# Nanobody substitutions against an mRNA interferase

The target is an mRNA interferase from Actinomycetota.

Target sequence: MNPGTIWYAKPDPTVGREQTGRRPVLVVSSSDFARNIPDLVVAVPLTSRDRGLRHHISVVGDDTNLESETWALCEQVRAISRSRLDRMVGTVDRATLEAVRGVIATFLDL

Starting nanobody (both chains are numbered sequentially): QVQLQESGGGLVQAGGSLRLSCTTSGLTNDYYILSWFRQAPGEEREFVGAIVALVDSTDYADSVKGRFTISRDNAKNTFYLQMNSLKTEDTAVYYCAARNINSRSSGKLYQYWGQGTQVTVSS

Predicted starting complex, target first:
Amino acid sequence: MNPGTIWYAKPDPTVGREQTGRRPVLVVSSSDFARNIPDLVVAVPLTSRDRGLRHHISVVGDDTNLESETWALCEQVRAISRSRLDRMVGTVDRATLEAVRGVIATFLDL
Amino acid sequence: QVQLQESGGGLVQAGGSLRLSCTTSGLTNDYYILSWFRQAPGEEREFVGAIVALVDSTDYADSVKGRFTISRDNAKNTFYLQMNSLKTEDTAVYYCAARNINSRSSGKLYQYWGQGTQVTVSS
């Protein structure tokens, strides 16, 4: 499992599937996590909507392959099944990944 | 108003060391990535390394990994580029830069830049 990768994730089956498409997510879990807990990833949902919040981190990199300006919703970090990762879209730069992880760490008083 | 100023450039022999400083003002929180870039004559500006202020995590271009180190001194509002085992290929104007991690002012990735300091590595 590769941290810093962007994937489209299949919808949660408990949500109205016919009205929601696949959602892009940024994988933030470590390679060590992926080795030891291979069925899960920890990821952050992405949005094209700029709400101006300090904990919404601009997603940047030469190879994101996202069509619009995009932000990582750090407060919505969650574990998802690896089987929900449908298609890899691209990658963020290392500094963006570390910034997202840093904001999440502040939420956990680390 | 955010301002950045480099210092510490100069002439140094190959194999030597040099420390660059970037003095910052107006950075009132840790929601910035602080970076070094360099530009040799006739070339495009290239990334050298960065520190994520929130967590002090560092990243470096492959060409400088193991030789260059970025650090901060918050009491002096300064971050540093320690350059060891210098090569003639490291000759360039070095710039410090900062980007806000949660906004994109005017669509630019890095909003704030120093004016540059020359590093010349002689053989």

All structures and binding outcomes here are model predictions, and none has been measured.

## 1. V55S

V55S in the binder's CDR2 is predicted to be neutral relative to the template, meaning the best design so far, here the starting nanobody. Valine rests against G102 on a target helix, whereas serine only grazes target E98. The valine contact appears dispensable, and the template stays.

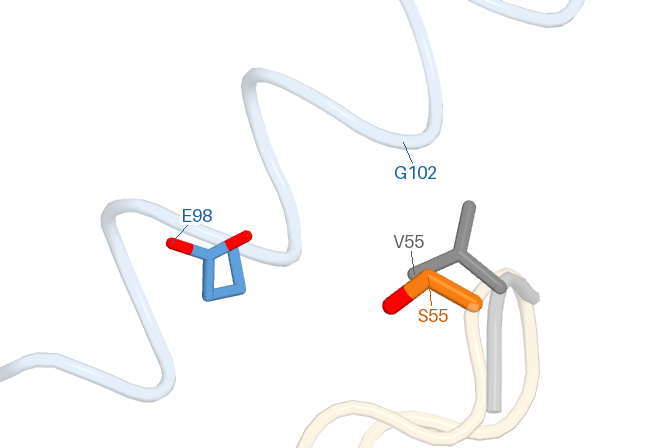
V55S beside target E98 and G102, with the old side chain gray, the new one orange and target residues blue. These views use one predicted model apiece and draw its polar contacts as dashes; the text follows the consensus of the predictions, so the two can differ.

## 2. N102F

The modelled interface is about as good with N102F in CDR3. Asparagine lies against target R54 and hydrogen-bonds to its backbone. Phenylalanine gives up that bond but touches target R54, H55, I57 and V103, while binder V55 loses its packing and binder S57 its hydrogen bond. Gains and losses may cancel, and the mutant is not kept.

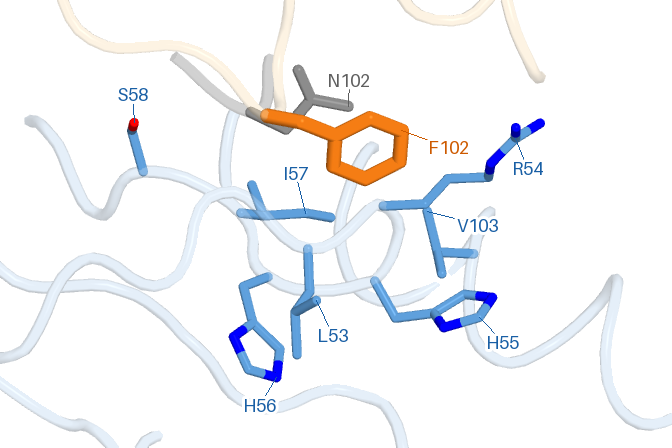
N102F with target R54, H55, I57 and V103.

## 3. N102L

The calculation strongly disfavors N102L, and the mutant cannot be placed reliably on the target. Leucine cannot make asparagine's hydrogen bond to the target R54 backbone. Neither can phenylalanine, so that loss is only a partial explanation; perhaps the ring supplies compensating contacts that leucine cannot.

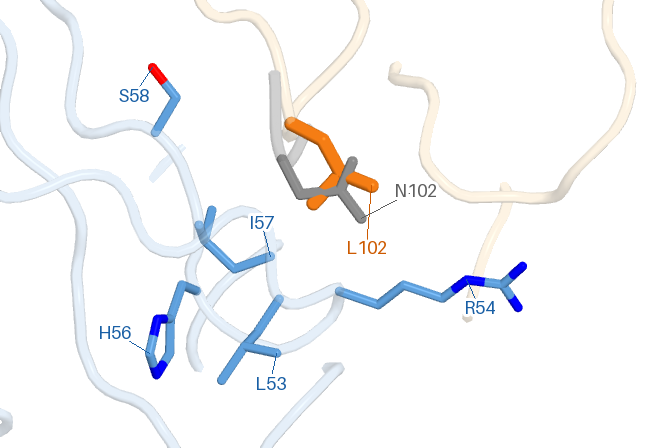
N102L near target L53, R54 and I57.

## 4. S57H

S57H in CDR2 is predicted to be deleterious. Serine sits against target E98 and hydrogen-bonds to it, while the histidine mutant's position is uncertain. An imidazole ring may be too bulky this close to the helix.

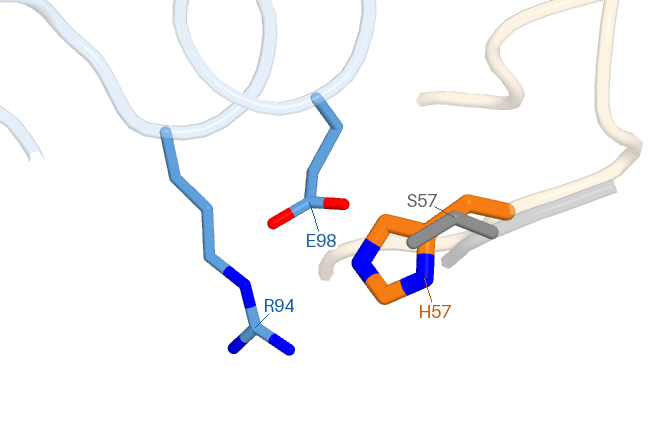
S57H near target R94 and E98.

## 5. L54G

With L54G in CDR2, the modelled interface deteriorates sharply and no dependable binding mode emerges. Leucine covers G102, V103 and T106 on the target helix. Glycine removes that nonpolar cover and loosens the loop, and either change could be costly.

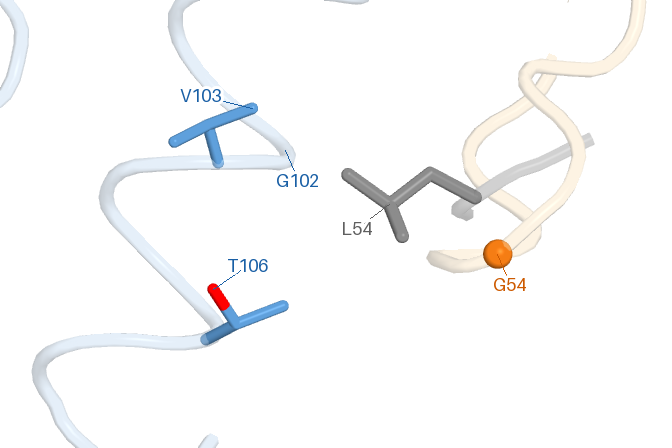
L54G with target G102, V103 and T106.

## 6. V55N

V55N is favored by the calculation. Valine's contact with target G102 gives way to a hydrogen bond from asparagine to the target E98 backbone, and binder R99 gains contact with target V60. The amide seems to reach a polar partner that the shorter serine does not. This mutant becomes the template.

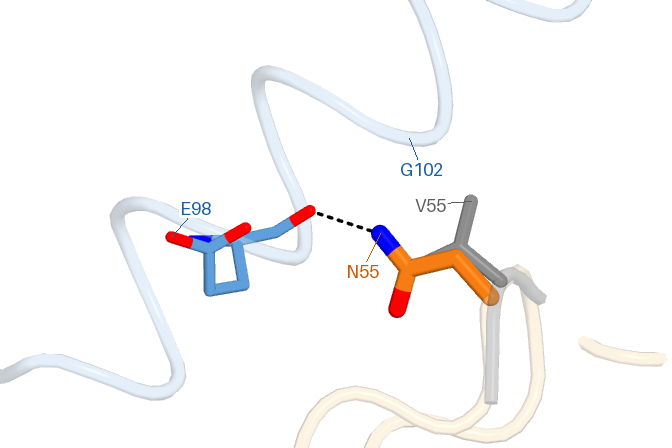
V55N with target E98 and G102.

## 7. R99I and N102L

Together, R99I and N102L in CDR3 are predicted to be highly deleterious, leaving the complex poorly defined. In the template, binder R99 touches target V60 and forms a salt bridge with target D93, while binder N102 bonds to the target R54 backbone. Neither aliphatic replacement can make these polar interactions. N102L was already damaging alone, so the effect of R99I cannot be separated.

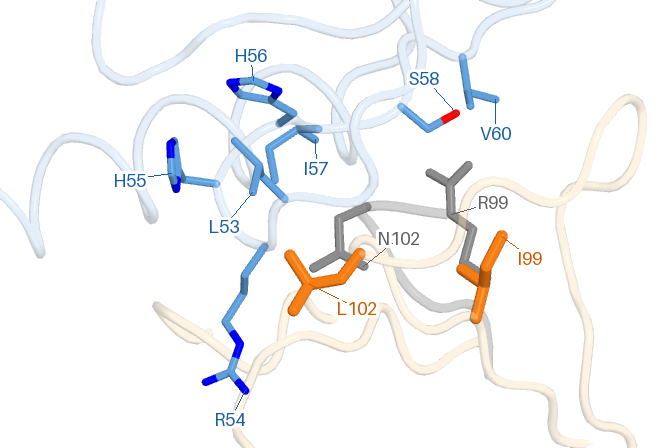
R99I and N102L laid onto the template's pose, with target R54, I57, S58 and V60.

## 8. V52I

V52I in CDR2 makes the modelled interface deteriorate severely, with no trustworthy placement of the binder. Valine nestles against target A95 and A99. Isoleucine adds just one carbon, which suggests a tight fit against these small helix residues.

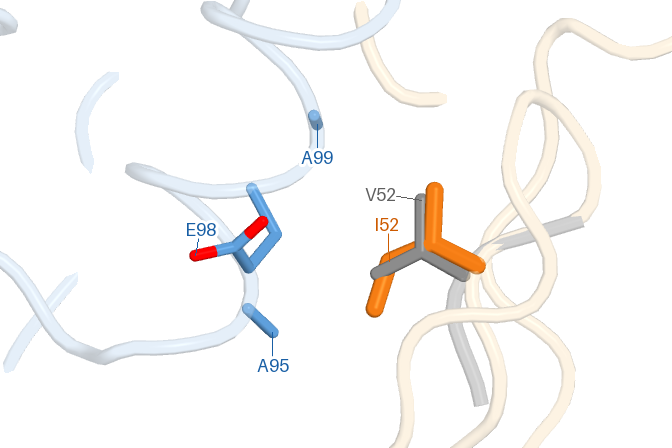
V52I with target A95, E98 and A99.

## 9. N29D

N29D in CDR1 is predicted to be beneficial. Asparagine only brushes target R54, but aspartate forms a salt bridge with it. Since the two side chains are nearly the same shape, the added negative charge is the likely cause. The template now carries V55N and N29D.

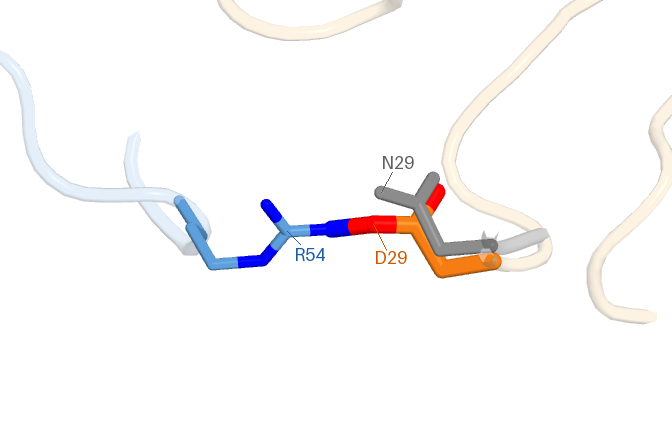
N29D beside target R54.

## 10. N55K

The calculation disfavors N55K. Lysine abandons the bond to the target E98 backbone and reaches farther along the target, touching A105 and bonding to the L110 backbone. Binder R99 gains a bond to target T96, but binder V52 loses contact with target A95. The distant contacts apparently do not replace the close fit obtained with asparagine, which stays.

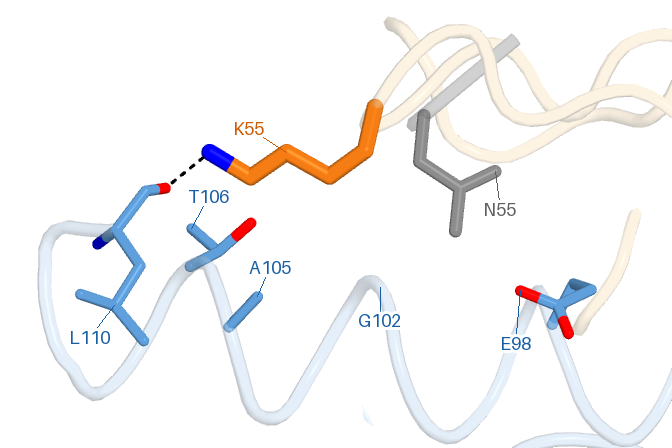
N55K with target E98, A105 and L110.

## 11. L54F

For L54F, the prediction is strongly deleterious. Phenylalanine touches target G102 and V103, as leucine does. Binder Y31 loses target V103, and binder R99 gains a bond to target T96. These small shifts hardly explain so large a penalty, although together with L54G the result suggests that leucine's size and shape matter.

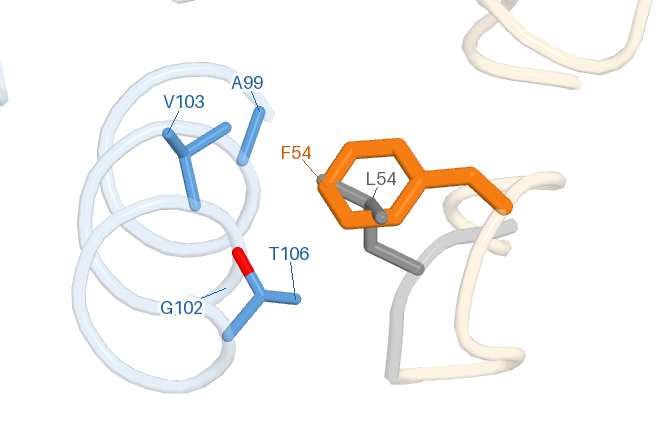
L54F with target G102, V103 and T106.

## 12. Y31E

Y31E in CDR1 leaves the modelled interface about level. Tyrosine lies against target R54 and V103. Glutamate keeps the R54 contact and adds a salt bridge there, but gives up V103, and binder V52 loses target E98. The charge pair seems only to offset the lost packing, so the template keeps tyrosine.

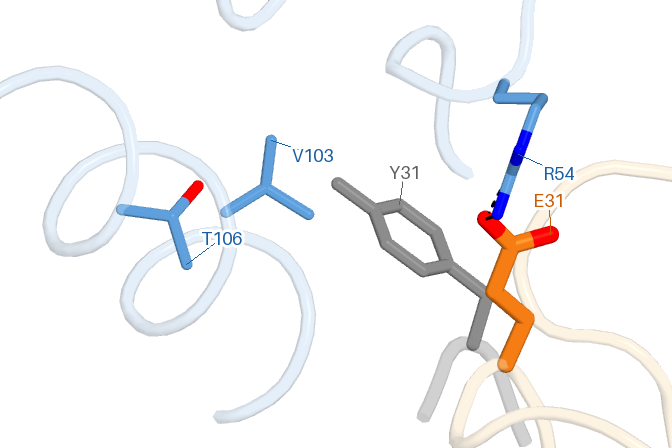
Y31E with target R54 and V103.

## 13. N102F

On the template carrying V55N and N29D, N102F is disfavored by the calculation. The ring again touches target R54, H55, I57 and V103, but this position's hydrogen bonds to the target R54 backbone and W71 disappear. Binder D29 loses its salt bridge and binder Y31 its packing, although binder R99 gains a bond to target T96. The ring probably costs more now because it disturbs a CDR1 interaction that the starting design lacked.

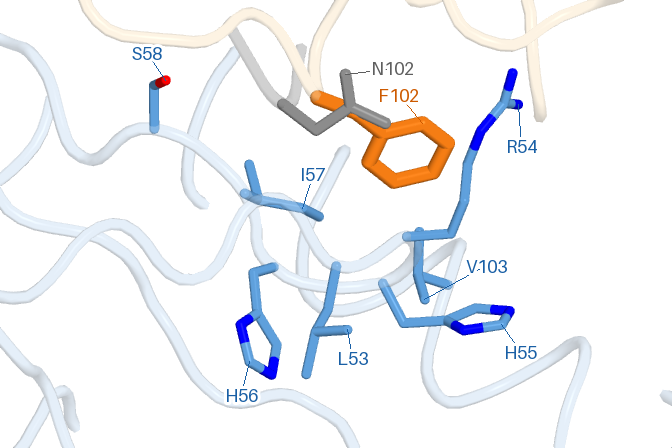
N102F among target R54, H55, I57 and V103.

## 14. D59G

The modelled interface deteriorates with D59G in CDR2. Aspartate leans against target R94, which glycine scarcely reaches. Lost contact, lost negative charge near the arginine or greater backbone flexibility could each contribute.

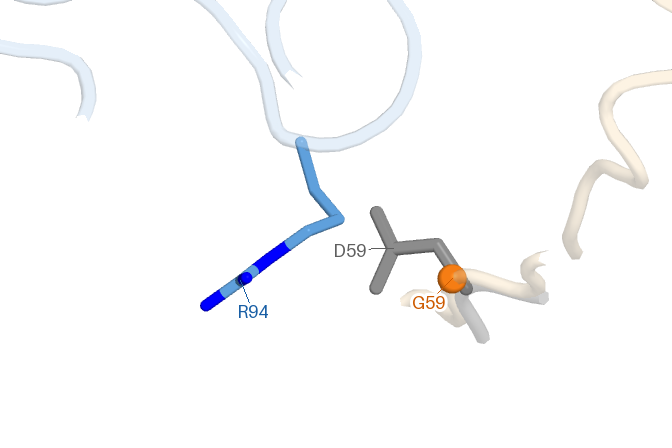
D59G beside target R94.

## 15. S103A

With S103A in CDR3, the modelled interface improves. Serine makes only marginal contact with S58 on a target strand, whereas alanine hydrogen-bonds to it through its backbone. Binder N102 trades its bond to the target R54 backbone for one to the L53 backbone, and its own backbone also bonds to target S58. The backbone of binder S105 gains a bond to target E69, while binder R99 leaves target V60.

A methyl group cannot hydrogen-bond, so the benefit probably comes from the loop settling differently. S103A joins the template.

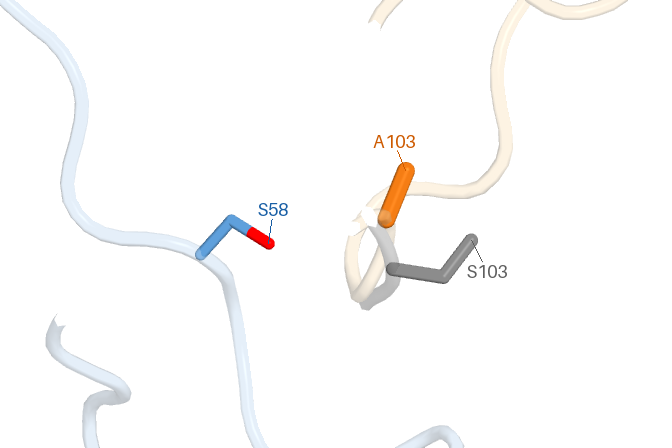
S103A beside target S58.

## 16. Y31E

On this template, Y31E is predicted to be deleterious. Besides touching target R54 and V103, tyrosine now hydrogen-bonds to target T106. Glutamate again forms a salt bridge with R54 but engages neither of the other two, and binder N102 loses its bond to the target L53 backbone. Binder R99 gains contacts with target V60, D93 and T96, apparently too little compensation. Tyrosine's extra role may explain why the exchange is no longer even.

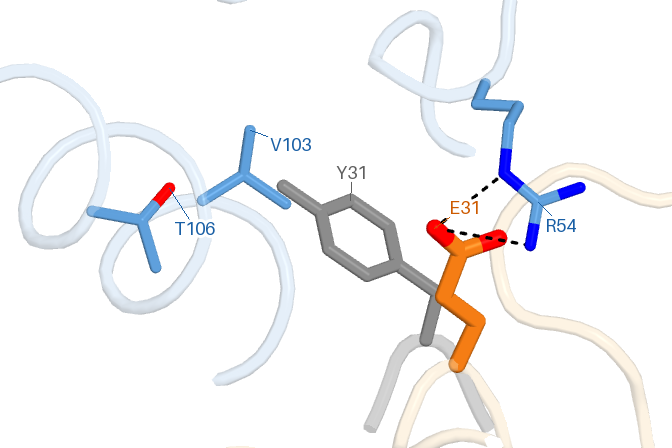
Y31E with target R54, V103 and T106.

## 17. R104K

The calculation is indifferent to R104K in CDR3. Arginine forms salt bridges with target D50 and E69. Lysine keeps the D50 bridge and lies against target W71 instead of E69. Either cation seems to suit this acidic patch, and the template retains arginine.

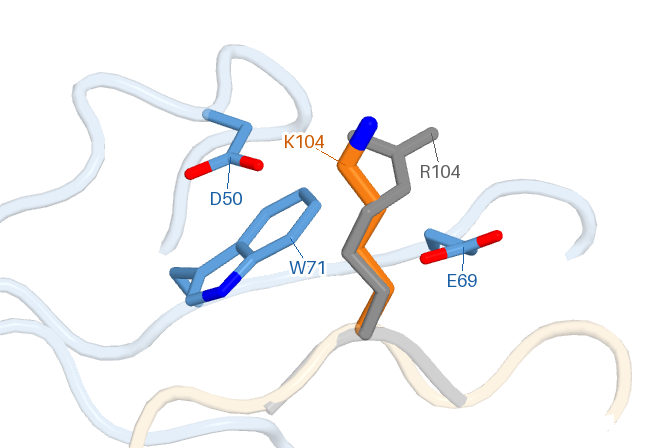
R104K with target D50, E69 and W71.

## 18. N102F

With S103A also present, N102F is strongly disfavored by the calculation. Asparagine now touches target R54 and bonds to the target L53 backbone, while its own backbone bonds to target S58 and W71. Phenylalanine loses all of this, contacting target H55, I57 and V103 instead. Binder D29 and Y31 both lose target R54, and binder R104 loses its bridge to target E69.

New contacts from binder L54 and R99 do not make up the difference. The penalty appears to grow as more of the interface is organized around asparagine.

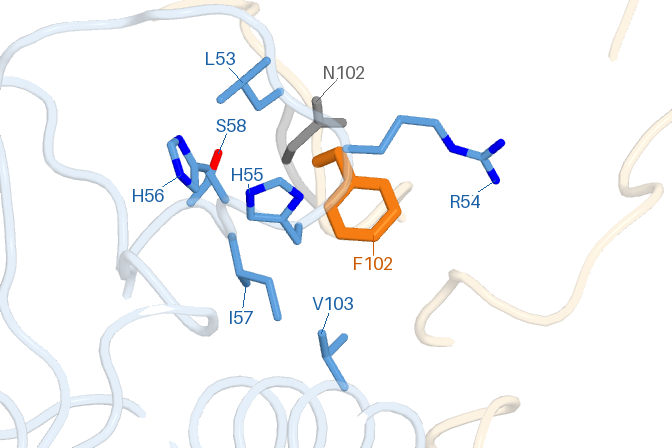
N102F near target L53, R54, H55, I57, S58 and V103.

## 19. S57A and N100R

The combination of S57A in CDR2 and N100R in CDR3 is predicted to be beneficial. Alanine stays against target E98 without serine's hydrogen bond. At binder position 100, asparagine has no persistent target contact, and arginine only skims target R54. Binder N102 gains packing with target L53, while binder S106 loses packing with target E69. These contacts do not clearly explain the gain, and neither substitution can be credited alone. Both are kept.

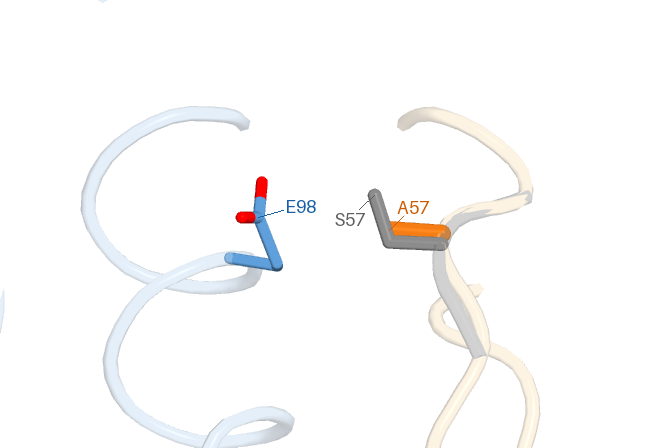
S57A beside target E98.

## The resulting design

The best design carries N29D, V55N, S57A, N100R and S103A. The calculation favors it by a wide margin over the starting nanobody, and its modelled interface is well defined.

Final sequence: QVQLQESGGGLVQAGGSLRLSCTTSGLTDDYYILSWFRQAPGEEREFVGAIVALNDATDYADSVKGRFTISRDNAKNTFYLQMNSLKTEDTAVYYCAARRINARSSGKLYQYWGQGTQVTVSS

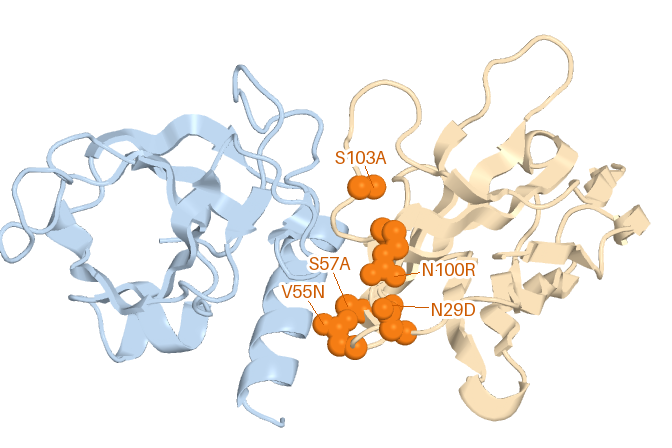
The whole final complex, with the target pale blue, the binder pale orange and side chains that differ from the start as orange spheres.

## What the target wants from a binder

Along the target helix from R94 to T106, the predictions favor closely fitted side chains: binder V52 against target A95 and A99, and binder L54 over target G102 and V103. Near target E98, they favor asparagine at binder position 55 and a small residue at 57, with binder D59 retained beside target R94.

Around target R54, they favor an acidic residue at binder position 29 and tyrosine at 31, which also reaches target V103. In CDR3, binder I101 lies against target I57 and A99 and pairs with the S58 backbone, though it was never varied. The predictions favor N102 in the binder for bonding to the target's G52–L53 backbone, alanine at 103, and arginine or lysine at 104 facing the target's acidic patch at D50 and E69.

The calculations argue against extra bulk at binder positions 52, 54 and 57, lysine at 55, glycine at 54 or 59, and large hydrophobic residues at 102. They also caution that a substitution tolerated on one template, such as Y31E or N102F, can become costly once neighboring interactions develop.